Interviewer: The target is the toluene efflux pump ttgABC operon repressor from Coprococcus.

Target sequence: MRRDPEKTYEKILEVSSKLFFEKGYENTSLQDIVNNLDGLTKGAVYHHFSSKDDILDAIEDKLLVENNPFKKVLVYSELTGIELIKKAFLLGIEDQEQQYYNKISMKIWRQSEKIQSPKMIAKMIEINKNILAPDLCKIVEKGIKDGSVDTKYPMEISEQILLQINIGLLLAISDITEKELTGKIEFISEWTKNMGVDFLDKELKEKLKHVFMEYCE

Starting minibinder: MTEKEKEELIELVRRIAELLKESGFRPMIVDALRINIERLLNQYKEATSDERKEKILKELLEVVEFLVKFVAKSGDPEARKLLIEFIKKLFKAV

A model of the two together, with the target as the first chain:
Amino acid sequence: MRRDPEKTYEKILEVSSKLFFEKGYENTSLQDIVNNLDGLTKGAVYHHFSSKDDILDAIEDKLLVENNPFKKVLVYSELTGIELIKKAFLLGIEDQEQQYYNKISMKIWRQSEKIQSPKMIAKMIEINKNILAPDLCKIVEKGIKDGSVDTKYPMEISEQILLQINIGLLLAISDITEKELTGKIEFISEWTKNMGVDFLDKELKEKLKHVFMEYCE
Amino acid sequence: MTEKEKEELIELVRRIAELLKESGFRPMIVDALRINIERLLNQYKEATSDERKEKILKELLEVVEFLVKFVAKSGDPEARKLLIEFIKKLFKAV
């Protein structure tokens, strides 16, 4: 049976992710990945990827594409922009598969100096800025049009919301108390409300606190 | 925990993982869950002190909680049956 390039690409990601979970990112070499790809040549792997960092980037991008809540929420065409923003964050929080992935990723980040490195943080920033923020911005713009959002800076507020929630809270949780986490969430809620994007209601704030407290364990 | 008990638990979680993938769960996340359970079961069997066993079991039960959530979300009656068997065997083995 003849292999095609897309099937080969997907197989490399599958094998690589299993090895990263089994051995840890730092302890897995590109050669280890090649050796675990029965039926594929070394050349096929190197054709797609020049480093294990490239493979990790592709894994993270694939997981994002498979479950982007800012794209998934668009099926609710009847909702206002602010309602779509609330629902998108709820979908992300309530996704049990993503919750599990986030939990194991946070353990790896805290236990592995190389995975917690500036390179991995830069990748998180790149995804949020270049992929998620444009999608959130479209929803913010819908909210401006329908009157549910009041901002002159739809892209800038989208970037900042994602930086504060997806990165800022994650970077703070290693030594944070529940009281300190609550204070950070209340600040974000008050700030977004004052900026015309009032999406963090009582229910969503409590769910965010719950999820991030589980990461601290 | 005996080697036989560990291997039975590992086989059950592997079967559950395949059913979850067939139900549309993301394969890489399901595999991460399965691998983590297998790792913790191996560590539990190899542990020599009660203190270490208790720490490993606490972590294992946290991961098993996600397995329960995935199976419940799947709605798959065979996955549920296998999960019940896994839980029964786990508590007998620990």

Designer: All the structures and outcomes here are computed, and none has been tested experimentally.

Interviewer: What does M28I+K45I do to the starting binder?

Designer: It gives a better predicted binder and becomes the template, the design that further substitutions build on and are compared with. In binder helix 2, Met28 lies against the target's Ser17, Ile59, Lys62 and Leu63. Ile28 keeps the last two and adds Phe21, a plausible partner for a branched hydrophobic side chain. Binder position 45 has no lasting target contact either way, but the substitutions come together, so neither can take the credit alone.

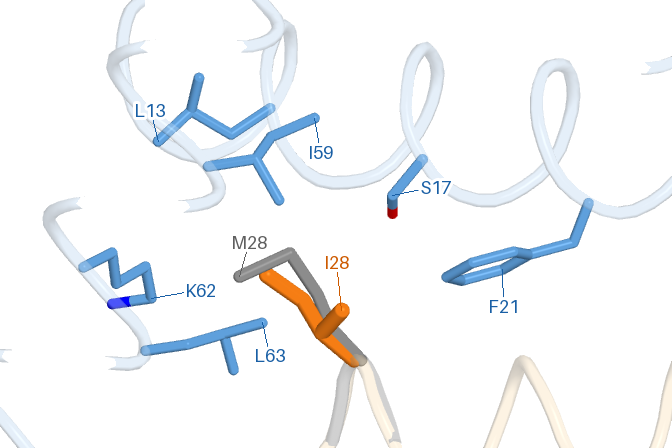
M28I near target Ser17, Phe21, Ile59, Lys62 and Leu63, with the old side chain gray, the new one orange and target residues blue. Dashes in these pictures mark polar contacts in a single prediction; only those that persist from model to model count as bonds in the text.

Interviewer: How about K69E+K73N, in binder helix 3?

Designer: The modelled interaction gets weaker, so the template stays. Binder Lys69 rests against target Gln96, and Lys73 forms a salt bridge with target Glu97. Both replacements only graze Gln96. Losing the bridge and adding negative charge near an acidic stretch of the target may both contribute.

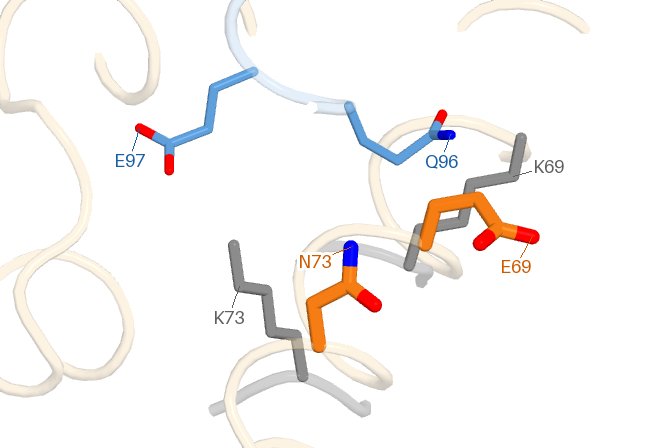
K69E+K73N beside target Gln96 and Glu97.

Interviewer: And E62Y+V63I, in the same helix?

Designer: That is a poorer predicted binder, and it is set aside. Binder Glu62 has a salt bridge to target Lys107, whereas Tyr62 leans on target Lys103 and hydrogen-bonds to it. Binder position 63 touches target Tyr100 as either valine or isoleucine. The lost charge pair may be the cost, though the extra bulk at 63 could also matter.

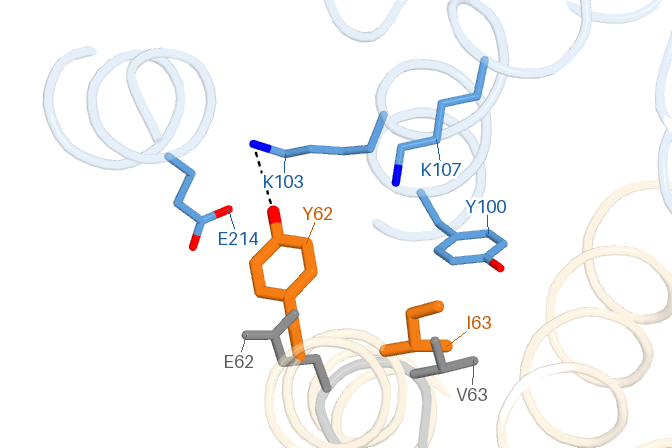
E62Y+V63I with target Tyr100, Lys103 and Lys107.

Interviewer: What happens with R26D?

Designer: The modelled interaction gets much weaker, and the template is unchanged. Arg26, in the binder loop before helix 2, touches the target's Glu66 and Asn67, forms salt bridges with its Asp95 and Glu97, and makes a backbone hydrogen bond to Glu97. With aspartate, the binder cannot be placed reliably. Reversing the charge beside that acidic cluster is a likely reason in this template.

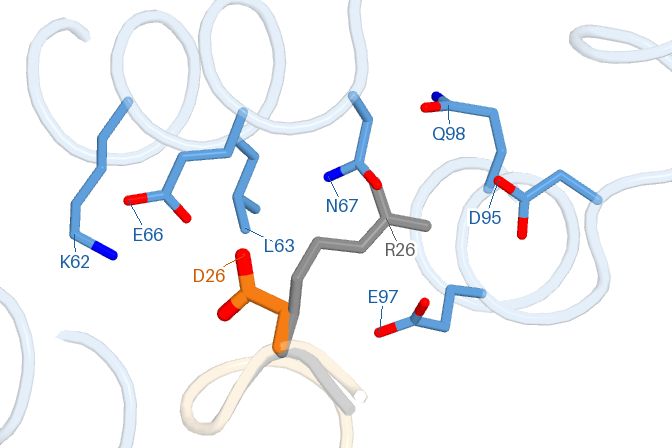
R26D among target Glu66, Asn67, Asp95 and Glu97.

Interviewer: What comes of K69N+F70R?

Designer: A far poorer predicted binder, which is dropped. In the template, binder Lys69 touches target Gln96, and Phe70 spreads across the target's Gln96, Glu97 and Tyr100. The variant has no dependable docking position. Arginine may be a poor stand-in for that flat, nonpolar ring, but this design cannot separate the two substitutions.

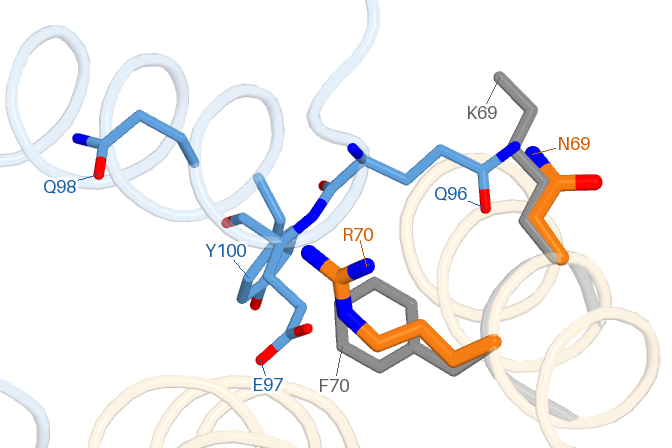
K69N+F70R laid onto the earlier design's pose, near target Gln96, Glu97 and Tyr100.

Interviewer: How does V63H fare?

Designer: The modelled interaction gets stronger, and this becomes the template. Binder Val63 offers target Tyr100 only nonpolar contact. Histidine keeps touching the tyrosine and adds a hydrogen bond to it. Tyrosine has both an aromatic face and a hydroxyl, so a ring that can also hydrogen-bond probably suits it better.

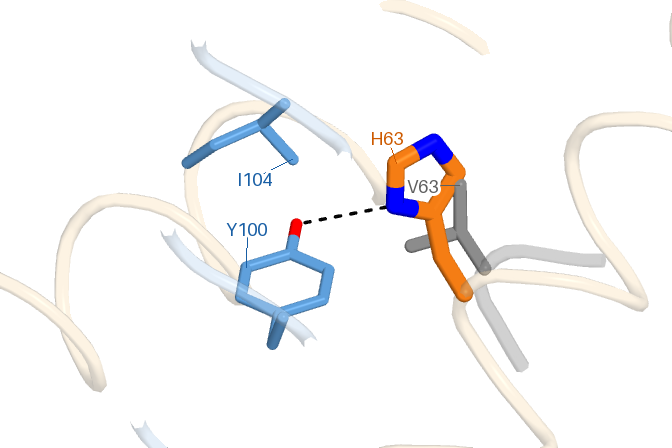
V63H beside target Tyr100 and Ile104.

Interviewer: What about I28S?

Designer: It is a much poorer predicted binder, so isoleucine stays. Binder Ile28 now sits against the target's Lys62 and Leu63, while serine merely brushes its Leu63 and Glu66. Binder Arg34 also ends up away from the like charge of target Lys18, evidently without making up the loss. Methionine and isoleucine both supply hydrophobic bulk, and serine is probably too small and polar to replace it.

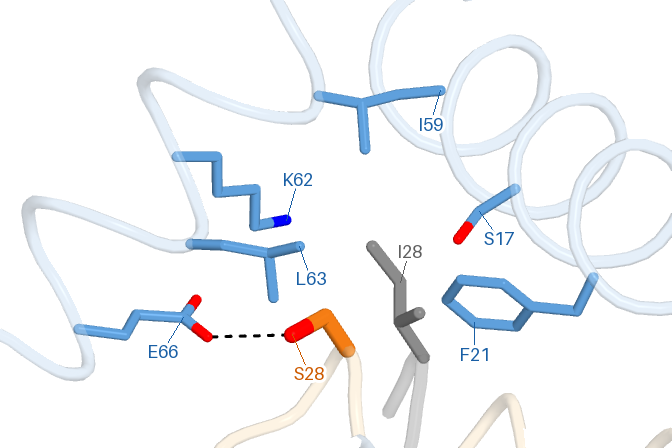
I28S near target Lys62, Leu63 and Glu66.

Interviewer: Where does R26Y+I35N lead?

Designer: To a weaker modelled interaction, and neither substitution is kept. Binder Tyr26 lies along the target's Leu63, Glu66 and Glu97 and retains the backbone hydrogen bond to Glu97. It loses arginine's salt bridges, along with hydrogen bonds to target Gln98 and the Leu63 backbone. In binder helix 2, Ile35 covers the target's Lys18, Phe21 and Glu22, whereas asparagine only skims Lys18 and Glu22. Either loss could contribute.

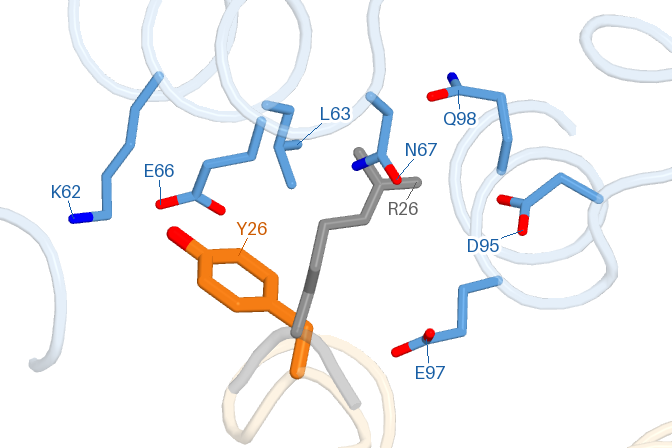
R26Y with target Leu63, Glu66, Asp95, Glu97 and Gln98.

Interviewer: And R26D+I35G?

Designer: That gives a better predicted binder, and it takes over as the template. Binder Asp26 keeps the backbone hydrogen bond to target Glu97, but gives up the salt bridges and sits near the like charge of target Glu66. Binder Gly35 hardly reaches target Phe21 and Glu22. The gains lie elsewhere: binder Ile28 leaves target Leu63 for Glu14 and Tyr101, and binder Ala32 also meets Tyr101.

Interviewer: How does that square with R26D on its own?

Designer: Removing the side chain at 35 may let helix 2 settle differently against the target, making the arginine dispensable. That is only an inference. I35G is never tested alone, and this design also carries His63, which the earlier R26D design lacks.

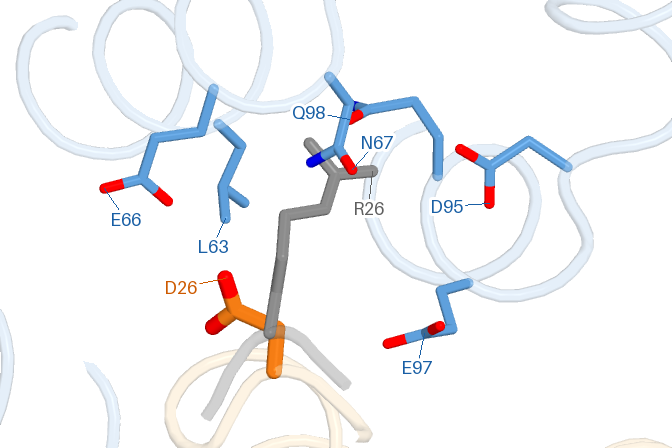
R26D near target Glu66, Asp95 and Glu97.

Interviewer: What is the effect of A32L+N36M, both in binder helix 2?

Designer: The modelled interaction gets far weaker, so the template holds. Binder Ala32 nestles against the target's Phe21 and Tyr101. Leucine keeps Phe21 but meets Tyr100 and Ile104 in place of Tyr101, and binder Ile28 loses Tyr101 too. Binder Met36 still touches Phe21 but lacks asparagine's hydrogen bond to Tyr100. A new salt bridge from binder Lys73 to target Asp95 does not compensate. Crowding at 32, the missing hydrogen bond, or both could be responsible.

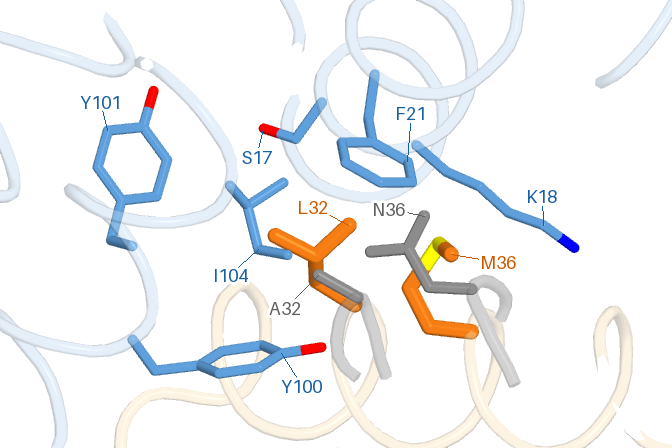
A32L+N36M with target Phe21, Tyr100, Tyr101 and Ile104.

Interviewer: How does R34N turn out?

Designer: It makes a much poorer predicted binder and is not carried forward. In this template, Arg34 on binder helix 2 forms a salt bridge with target Glu22. The shorter, neutral asparagine has no persistent contact, and the binder docks in a different position. The bridge may help hold the helix in place.

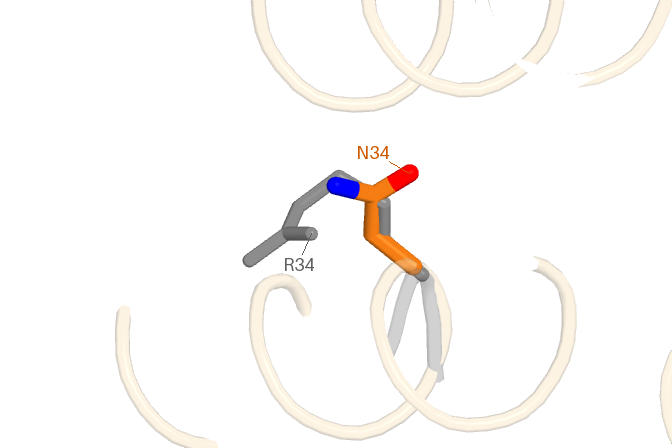
R34N, with the old binder laid onto the new pose and no target residue close enough to be drawn.

Interviewer: What does A32Q do?

Designer: The modelled interaction weakens sharply, and alanine is retained. Binder Ala32 fits against target Phe21 and Tyr101, but with glutamine no trustworthy arrangement of the complex emerges. This single substitution suggests that the space by those rings cannot take a longer, polar side chain.

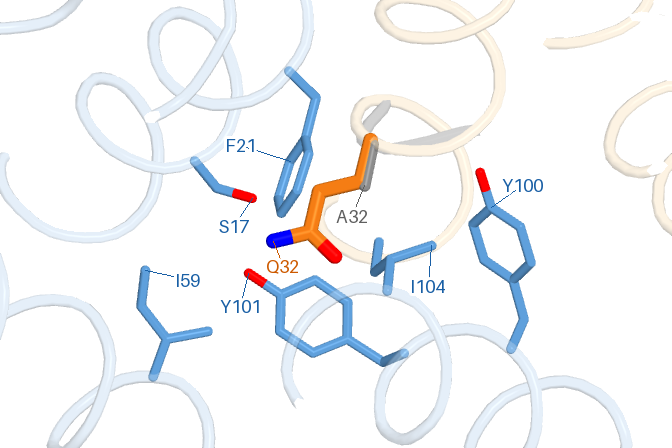
A32Q laid onto the earlier design's pose, near target Phe21, Tyr100 and Tyr101.

Interviewer: And D26E?

Designer: The modelled interaction is about the same, so the template keeps aspartate. Binder Glu26 adds a contact with target Leu63, while the backbone hydrogen bond to target Glu97 and the like charge near Glu66 both remain. That bond persists with arginine, tyrosine and either acid wherever the complex is well defined, so the loop's backbone may be its steadiest contribution.

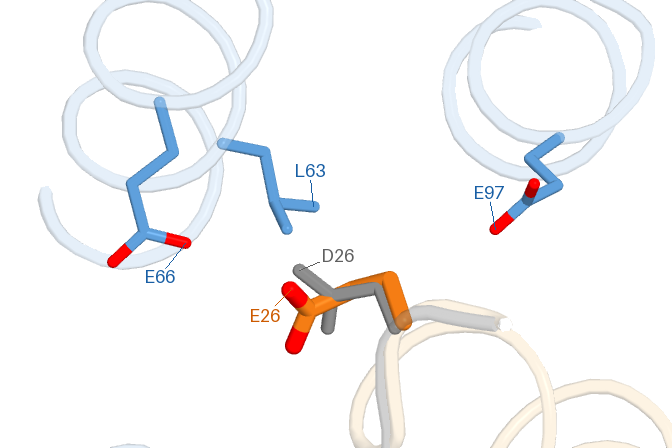
D26E beside target Leu63, Glu66 and Glu97.

Interviewer: What about F70K?

Designer: It is a far poorer predicted binder and is discarded. Binder Phe70 covers the target's Gln96, Glu97 and Tyr100, and with lysine the binder's placement becomes uncertain. A positive charge might seem to suit Glu97, but this result and the earlier design containing F70R suggest that the broad, nonpolar ring matters more.

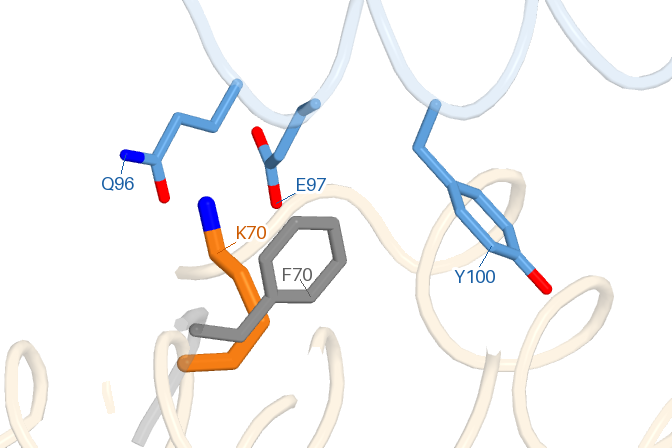
F70K with target Gln96, Glu97 and Tyr100.

Interviewer: How does A32K+L33V do?

Designer: The modelled interaction gets much weaker, leaving the template as it is. Binder Ala32 contacts target Phe21 and Tyr101, and Leu33 contacts target Tyr100. The variant yields no reliable complex. Lysine fits the pattern of larger residues faring badly at 32, although shortening Leu33 may add to the damage.

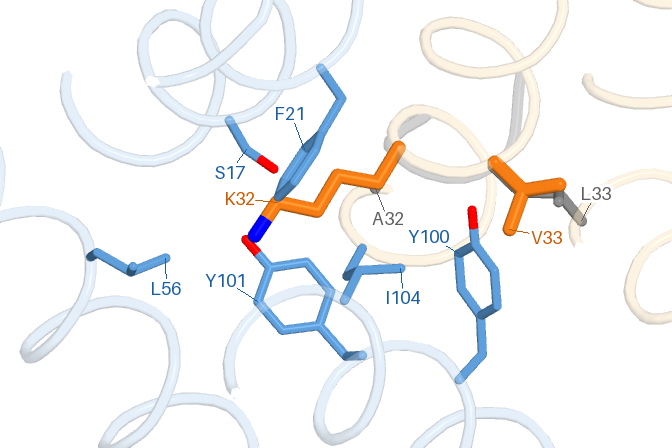
A32K+L33V laid onto the earlier design's pose, near target Phe21, Tyr100 and Tyr101.

Interviewer: What happens with K73Y?

Designer: The predicted binder is much poorer, so lysine stays. Binder Lys73 pairs with target Glu97, a salt bridge tyrosine cannot make, and the variant's docking is unresolved. Together with the earlier design containing K73N, this suggests that a positive charge is useful here.

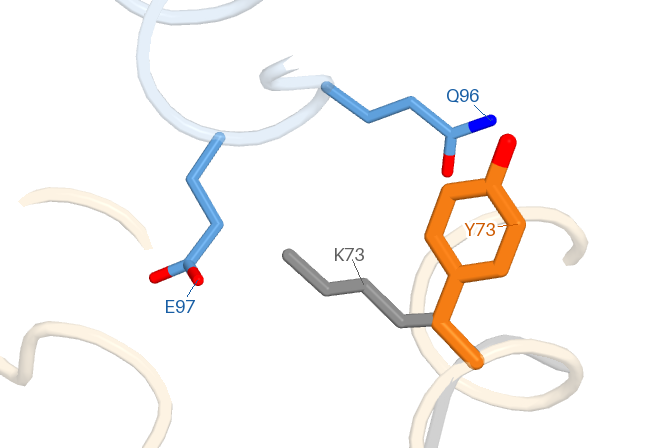
K73Y laid onto the earlier design's pose, beside target Gln96 and Glu97.

Interviewer: Which design comes out best overall?

Designer: The one carrying R26D+M28I+I35G+K45I+V63H. It is a far better predicted binder than the starting design, and its interface is modelled with confidence.

Its sequence is: MTEKEKEELIELVRRIAELLKESGFDPIIVDALRGNIERLLNQYIEATSDERKEKILKELLEHVEFLVKFVAKSGDPEARKLLIEFIKKLFKAV

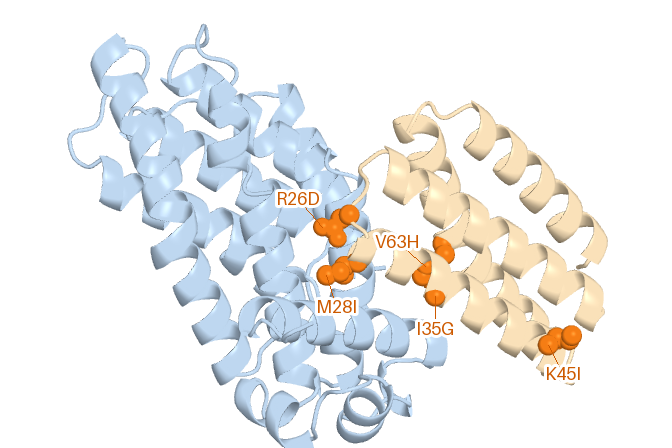
The whole final complex, with the target pale blue, the binder pale orange and side chains that differ from the start as orange spheres.

Interviewer: So what does this target want from a binder?

Designer: The predictions favor a close fit around the target's Phe21, Tyr100 and Tyr101. On binder helix 2, that means hydrophobic bulk at 28 and a small alanine at 32. Ile29 and Leu33 add nonpolar contact and Asn36 hydrogen-bonds to target Tyr100, though their individual worth is untested. On binder helix 3, the predictions favor histidine at 63 to touch and hydrogen-bond to that same tyrosine, and phenylalanine at 70.

Around this core, they favor positive charges at binder positions 34 and 73, facing target Glu22 and Glu97. Binder position 26 keeps a backbone hydrogen bond to target Glu97, and either acid serves there in the design with Gly35 and His63.

The predictions argue against a small polar residue at binder position 28, larger side chains at 32, a charged replacement for Phe70, and removing Arg34 or Lys73. They also warn against introducing an acid at 26 alone, since it fares well only alongside other substitutions.